# Mutating a nanobody against a TIGR02594 family protein

The target is a TIGR02594 family protein from Hyphomicrobiales.

Target sequence: MADPVWLREAERHLGTREWPGRRHNPSVVTFFAKAGFAGIRDDETPWCAAFVNAVLANIHLPTTGKLTARSFLNWGKPISSAERGAIAVFRRGLSTWQGHVGFVLEADATHIILLGGNQSNAVTKAGYPRSKLLGLRWPSAS

Starting nanobody, numbered sequentially rather than by an antibody scheme: QVQLVESGGGLVQAEGSLRLSCLVSGDYFDNAIMGWYRQAPGKQREFVARIISPSSIKYADSVRGRFTISKDNSKKTLYLQMGSLQPEDTAVYYCRLDVVRDYWGQGTQVTVSS

The two are predicted to dock like this:
Amino acid sequence: MADPVWLREAERHLGTREWPGRRHNPSVVTFFAKAGFAGIRDDETPWCAAFVNAVLANIHLPTTGKLTARSFLNWGKPISSAERGAIAVFRRGLSTWQGHVGFVLEADATHIILLGGNQSNAVTKAGYPRSKLLGLRWPSAS
Amino acid sequence: QVQLVESGGGLVQAEGSLRLSCLVSGDYFDNAIMGWYRQAPGKQREFVARIISPSSIKYADSVRGRFTISKDNSKKTLYLQMGSLQPEDTAVYYCRLDVVRDYWGQGTQVTVSS
Repeated sequence: MADPVWLREAERHLGTREWPGRRHNPSVVTFFAKAGFAGIRDDETPWCAAFVNAVLANIHLPTTGKLTARSFLNWGKPISSAERGAIAVFRRGLSTWQGHVGFVLEADATHIILLGGNQSNAVTKAGYPRSKLLGLRWPSAS
Repeated sequence: QVQLVESGGGLVQAEGSLRLSCLVSGDYFDNAIMGWYRQAPGKQREFVARIISPSSIKYADSVRGRFTISKDNSKKTLYLQMGSLQPEDTAVYYCRLDVVRDYWGQGTQVTVSS
């Protein structure tokens, strides 16, 4: 089984992290630029959506053009199964507007494991409860 | 930057119990996917248990019902409570943390005598 090209592109960034203190990792700043927000030059602005959009832009797939995680709820086509390579959007806390977004690596009955940006200030693998899942998306173009 | 130190292994009689601990140093513990693996002499390393959260735990069929995985975020420690131990549970037990890449401890020996 071959991984989708966007998932392989995302995996290239595992370990990219915010730098401590006042310095900013140029790789994180570049995610904003690739997402269409070159004016953001710090790594303290939330960047999970910027990361996903940068990955998509790098392989010439449509982006959302936005920095909000929930913008991905209208991206691509909806799917019902947490397939490896899907884009998953999660609610964050009690917020009605904030969220988290990343690429699905695997799932079980209660959790989905995401490859995502801004997870513990880095691009990492982390698990999220399905009870907070807002949507699963797949690229519709080709 | 990440170190995993296992402890709690030893010699125990069949049907006995042991509790393994894995102390994690580093920044990634709270969101890390963690687990236990084991390797008997002459065999490949095999999966034992994985935890993401108290509500997301997976066990190998051979240990389900006998072993309990847990973690304590405040102590940055992963646990494996092993009960009803059998000689076939004899192995070196390794702690695993998967966050950026796989990190492994050096292992702790568990020996179950009949």

All structures and binding effects here are computed, not measured.

## Round 1: Ser53Tyr

The binder bearing Ser53Tyr is predicted to stick to the target less well than the starting design, the first baseline. Neither can be placed reliably on the target, so contacts cannot explain this CDR2 result. Ser53 stays.

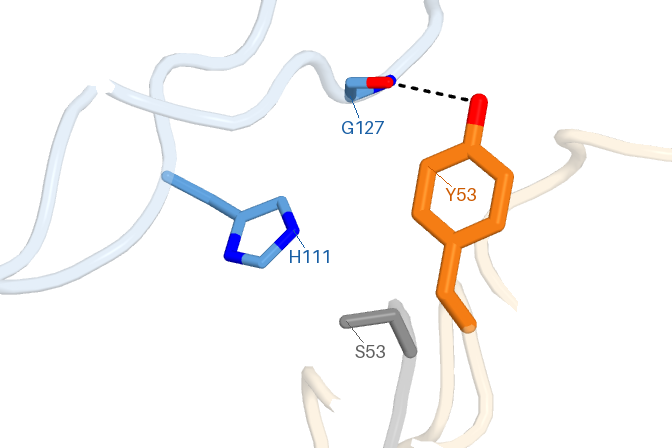
Ser53Tyr with target His111 and Gly127, showing the old side chain in gray, the new in orange and target residues in blue. In every panel, a dashed line is a polar contact in that particular model; some don't hold up in repeat predictions, and the text doesn't count them.

## Round 2: Ile57Thr/Val100Ser

Set against the baseline, Ile57Thr/Val100Ser shows superior computed binding. A credible pose emerges, with Ser100 in CDR3 grazing target Leu14, Gly15, Val123 and Thr124, while Thr57 in CDR2 makes no lasting contact. Both mutations replace a hydrophobic side chain with a hydroxyl-bearing one, and their effects cannot be separated. Both carry forward.

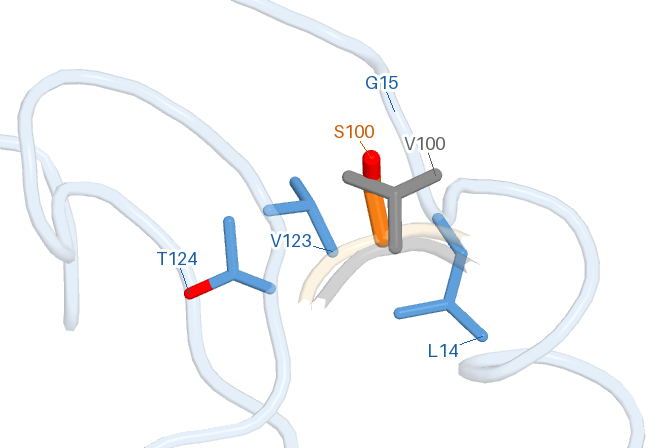
Val100Ser with target Leu14, Gly15, Val123 and Thr124.

## Round 3: Phe29Leu/Ile33Leu

When Phe29Leu/Ile33Leu is applied, binding is expected to stay about the same. In CDR1, Leu29 keeps the phenylalanine's contact with target Ser120 and adds Thr124, while binder Asn31 settles against target Gly127. However, Ile33 rests on target Ile113, Lys125 and Ala126, whereas Leu33 only brushes Glu106 and Ile113. Gains and losses may cancel, and neither mutation is kept.

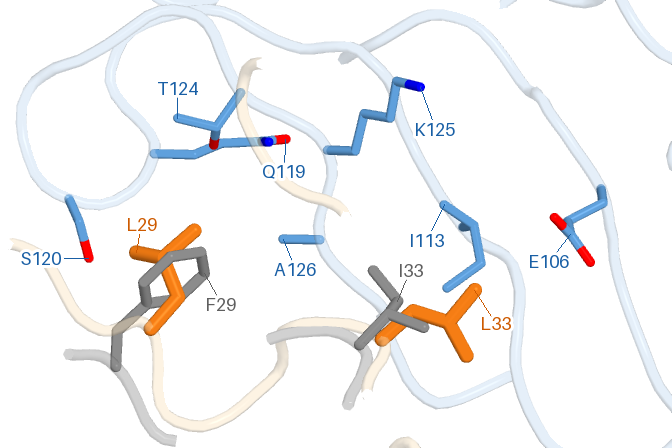
Phe29Leu/Ile33Leu with target residues including Ile113, Ser120, Thr124 and Lys125.

## Round 4: Val99Ala

The predicted outcome for Val99Ala is a large gain of affinity. Val99 in CDR3 forms a backbone-to-backbone hydrogen bond with target Lys125; Ala99 only skims Leu14, Thr124 and Lys125. Elsewhere, binder Arg50 gains a salt bridge to target Asp108, and the binder's Ser100 backbone hydrogen-bonds to target Thr124. The smaller side chain may let the nanobody seat better. Ala99 joins the baseline.

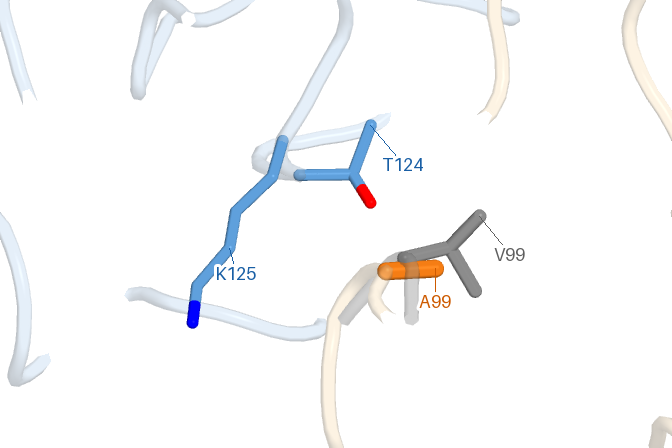
Val99Ala with target Thr124 and Lys125.

## Round 5: Ala99Leu

Modelled binding strength for Ala99Leu is lower than for the baseline. Leucine presses against target Thr124 and restores the backbone bond with Lys125, while binder Tyr28 and Phe29 gain contacts with target Ser120 and Gln119, respectively. But binder Ser100 loses its backbone bond to target Thr124, suggesting that bulk at 99 displaces its neighbour. Ala99 stays.

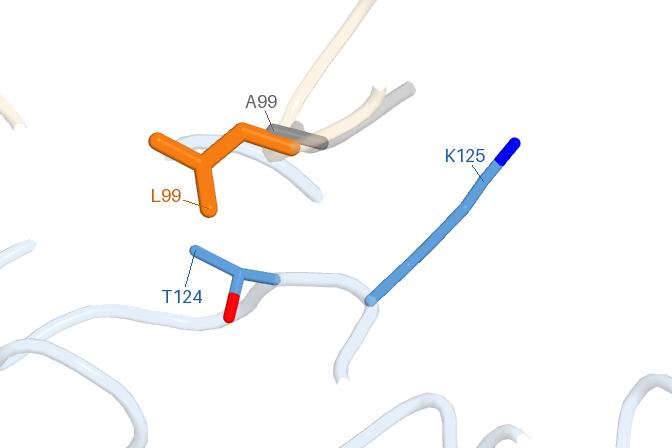
Ala99Leu with target Thr124 and Lys125.

## Round 6: Ser53His/Ser100Thr

The bottom line on Ser53His/Ser100Thr is improved predicted binding. His53 lies against target His111, replacing the serine's hydrogen bond. Thr100, one methyl larger than serine, keeps the backbone bond to target Thr124 and adds packing against Gly15 and Thr124. The binder's Ala99 backbone also bonds to Thr124, although its Arg50 loses the bridge to target Asp108. Closer packing at either site could explain the gain. Both mutations carry forward.

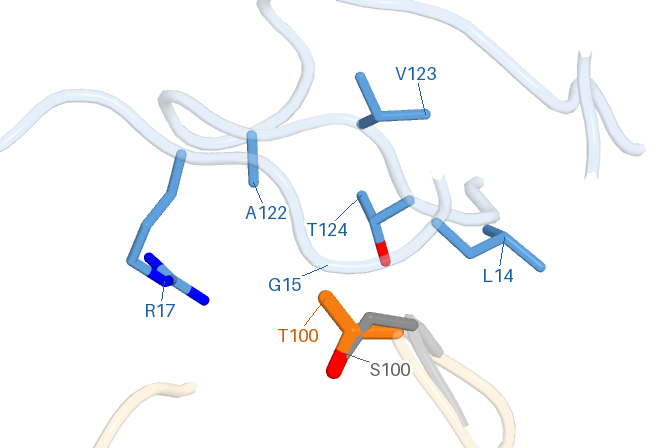
Ser100Thr with target residues including Gly15 and Thr124.

## Round 7: Ala99Gln/Thr100Lys

The binder bearing Ala99Gln/Thr100Lys is predicted to stick far worse than the baseline. Both new residues lean on target Thr124 but lose their backbone bonds to it, and Gln99 bonds to the backbone of target Lys125 instead. Lys100 brings a positive charge near target Arg17, and binder Ile52 loses its packing with target Gly127. Crowding and repulsion plausibly both contribute. The pair is dropped.

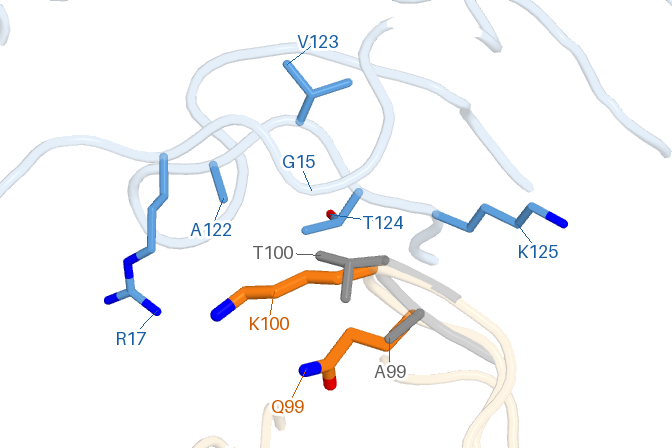
Ala99Gln/Thr100Lys with target residues including Arg17, Thr124 and Lys125.

## Round 8: Ser56Thr/Asp98Thr

Set against the baseline, Ser56Thr/Asp98Thr shows far inferior computed binding. In the baseline, Ser56 in CDR2 hydrogen-bonds to target Asp108 and sits against His111, while Asp98 in CDR3 forms a salt bridge with target Lys125. The variant has no dependable pose, so the lost charge and the extra methyl at 56 are only possible causes. Neither mutation is kept.

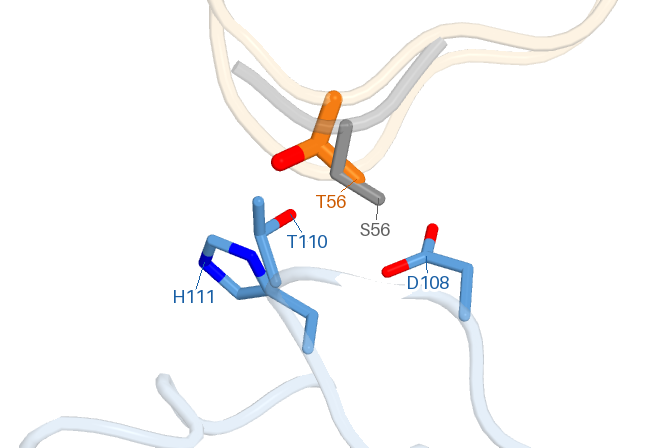
Ser56Thr, laid onto the baseline's pose, with target Asp108, Thr110 and His111.

## Round 9: Ile33Leu/Thr100Val

When Ile33Leu/Thr100Val is applied, binding is expected to weaken. Leu33 again gives up the isoleucine's packing, and Val100 still meets target Gly15 and Thr124 but lacks the backbone bond. Binder Tyr28 gains contacts with target Arg17, Ser120 and Thr124. Against that, binder Phe29 leaves target Ser120 and Ala126, and binder Asn31 loses a hydrogen bond to target Gly127. The losses apparently dominate, and the baseline stands.

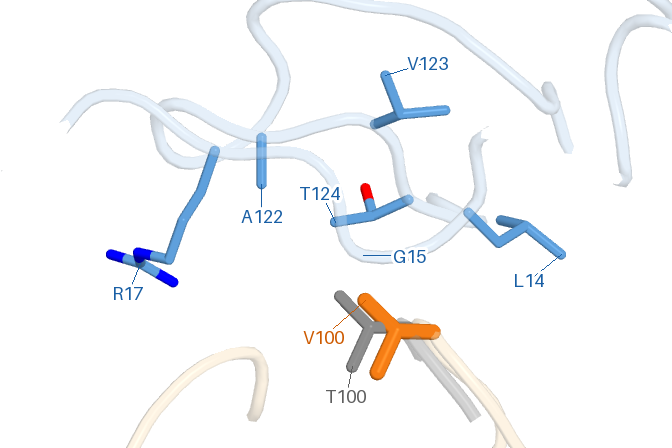
Thr100Val with target residues including Gly15, Arg17 and Thr124.

## Round 10: Thr100Val

The predicted outcome for Thr100Val alone is a large loss of affinity. Valine matches threonine's shape and keeps its packing, but has a methyl in place of the hydroxyl. The backbone bond to target Thr124 disappears again, as do the same contacts of binder Phe29 and Asn31. The hydroxyl may help position the loop. The contacts do not explain why the loss is milder alongside Ile33Leu. Thr100 stays.

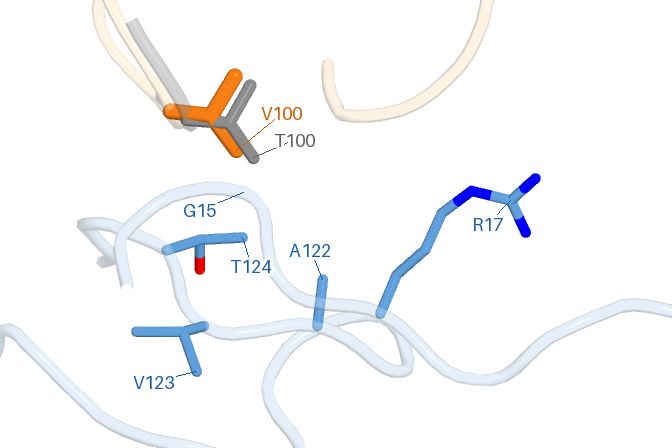
Thr100Val with target Gly15, Arg17, Ala122, Val123 and Thr124.

## Round 11: Asp27Pro

Modelled binding strength for Asp27Pro is lower than for the baseline. Asp27 in CDR1 forms a salt bridge with target Arg17, whereas proline merely grazes Ser120. Binder Tyr28 and Ala99 gain contacts, but Phe29 loses its packing and Asn31 a hydrogen bond. Proline removes the charge and restricts the backbone, and either could matter. Asp27 stays.

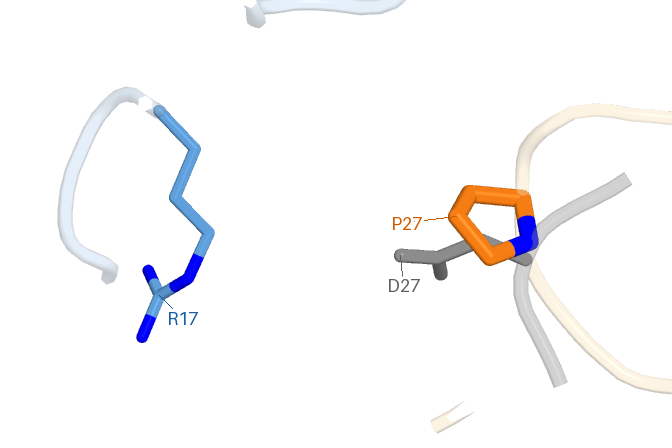
Asp27Pro with target Arg17.

## Round 12: Phe29Tyr

The bottom line on Phe29Tyr is improved predicted binding. The ring still rests on target Ser120 and Ala126 and now reaches Thr124. Tyr29 also hydrogen-bonds to target Thr124 and the Lys125 backbone. The added hydroxyl appears to find polar partners without costing any packing. Tyr29 joins the baseline.

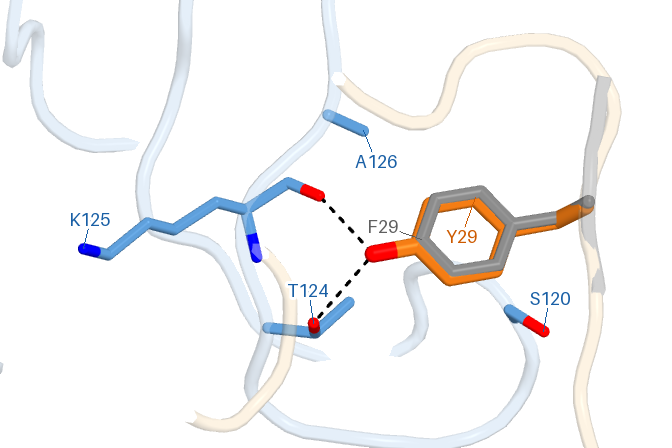
Phe29Tyr with target Ser120, Thr124, Lys125 and Ala126.

## Round 13: Ile52Val

The binder bearing Ile52Val is predicted to stick about as well as the baseline. One carbon shorter, this CDR2 side chain still covers target Ile113 and Gly127 but no longer reaches His111, a contact that apparently adds little. Ile52 stays.

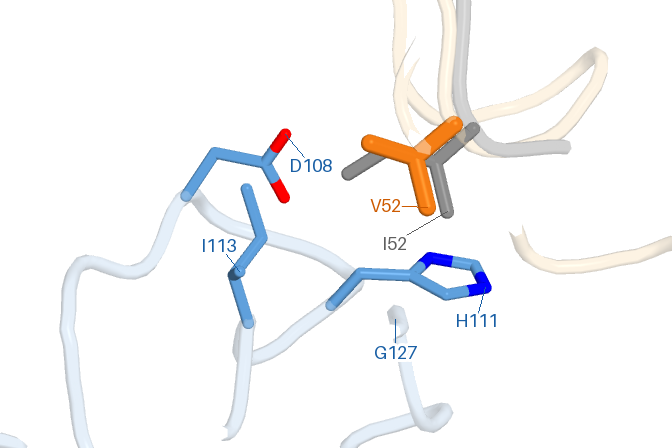
Ile52Val with target Asp108, His111, Ile113 and Gly127.

## Round 14: Asp98His

Set against the baseline, Asp98His shows inferior computed binding. Aspartate lies against target Lys125 and pairs with its positive charge, whereas the mostly neutral histidine makes only glancing contact. The missing salt bridge is the likely cost. Asp98 stays.

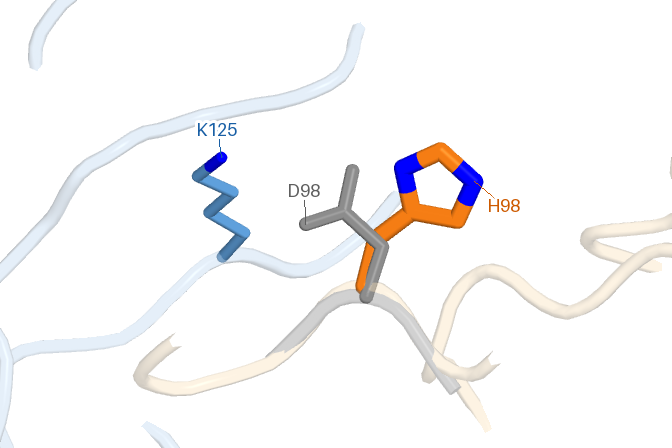
Asp98His with target Lys125.

## Round 15: His53Ser/Thr100Val

When His53Ser/Thr100Val is applied, binding is expected to weaken sharply. Ser53 trades packing against target His111 for a hydrogen bond. Val100 this time keeps both its packing and its backbone bond to target Thr124, but binder Ala99 loses its own bond to that residue. This fits valine's earlier showing, although the serine may contribute. Both mutations are dropped.

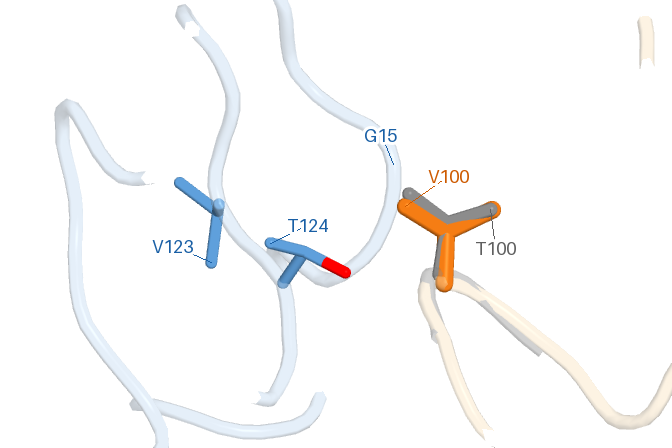
Thr100Val with target Gly15, Val123 and Thr124.

## Round 16: Arg50Tyr

The predicted outcome for Arg50Tyr is a large loss of affinity. In this baseline, Arg50 in CDR2 forms a salt bridge with target Glu106. Tyrosine offers a hydrogen bond to target Asp108 instead, probably a poor substitute for a positive charge beside two acidic residues. Arg50 stays.

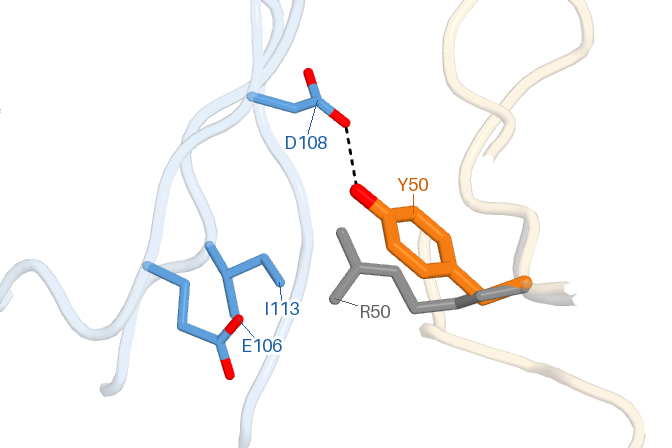
Arg50Tyr with target Glu106, Asp108 and Ile113.

## Final design: Phe29Tyr/Ser53His/Ile57Thr/Val99Ala/Val100Thr

The best design is the baseline from round 12, with a confidently modelled interface and far better predicted binding than the start.

Final sequence: QVQLVESGGGLVQAEGSLRLSCLVSGDYYDNAIMGWYRQAPGKQREFVARIIHPSSTKYADSVRGRFTISKDNSKKTLYLQMGSLQPEDTAVYYCRLDATRDYWGQGTQVTVSS

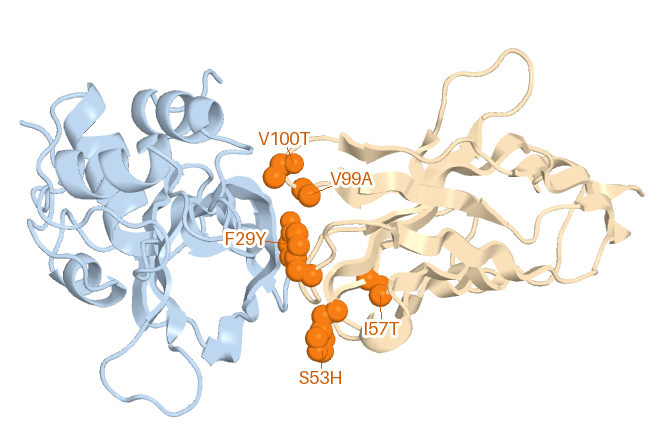
The final complex, with the target pale blue, the binder pale orange and side chains that differ from the start as orange spheres.

## What this target wants from a binder

The predictions favor a binder that grips the target strand from Thr124 to Gly127. In CDR1, Tyr29 supplies both a ring and a hydroxyl, Asn31 hydrogen-bonds to the target backbone, and Ile33 provides hydrophobic packing. In CDR3, a small alanine at 99 and threonine at 100 let both backbones bond to target Thr124.

Around that strand, they favor complementary charges: binder Asp27, Arg50 and Asp98 opposite target Arg17, Glu106 and Lys125, respectively. Binder position 52 accepts isoleucine or valine. Binder His53 and Ser56 rest on target His111, though neither residue's contribution is isolated.

The predictions argue against removing those charges, placing anything bulkier than alanine at 99, or using valine at 100. Lysine at 100, near target Arg17, is also suspect, though tested only in a pair. Extra contacts at a mutated site can come with weaker predicted binding when its neighbours lose theirs.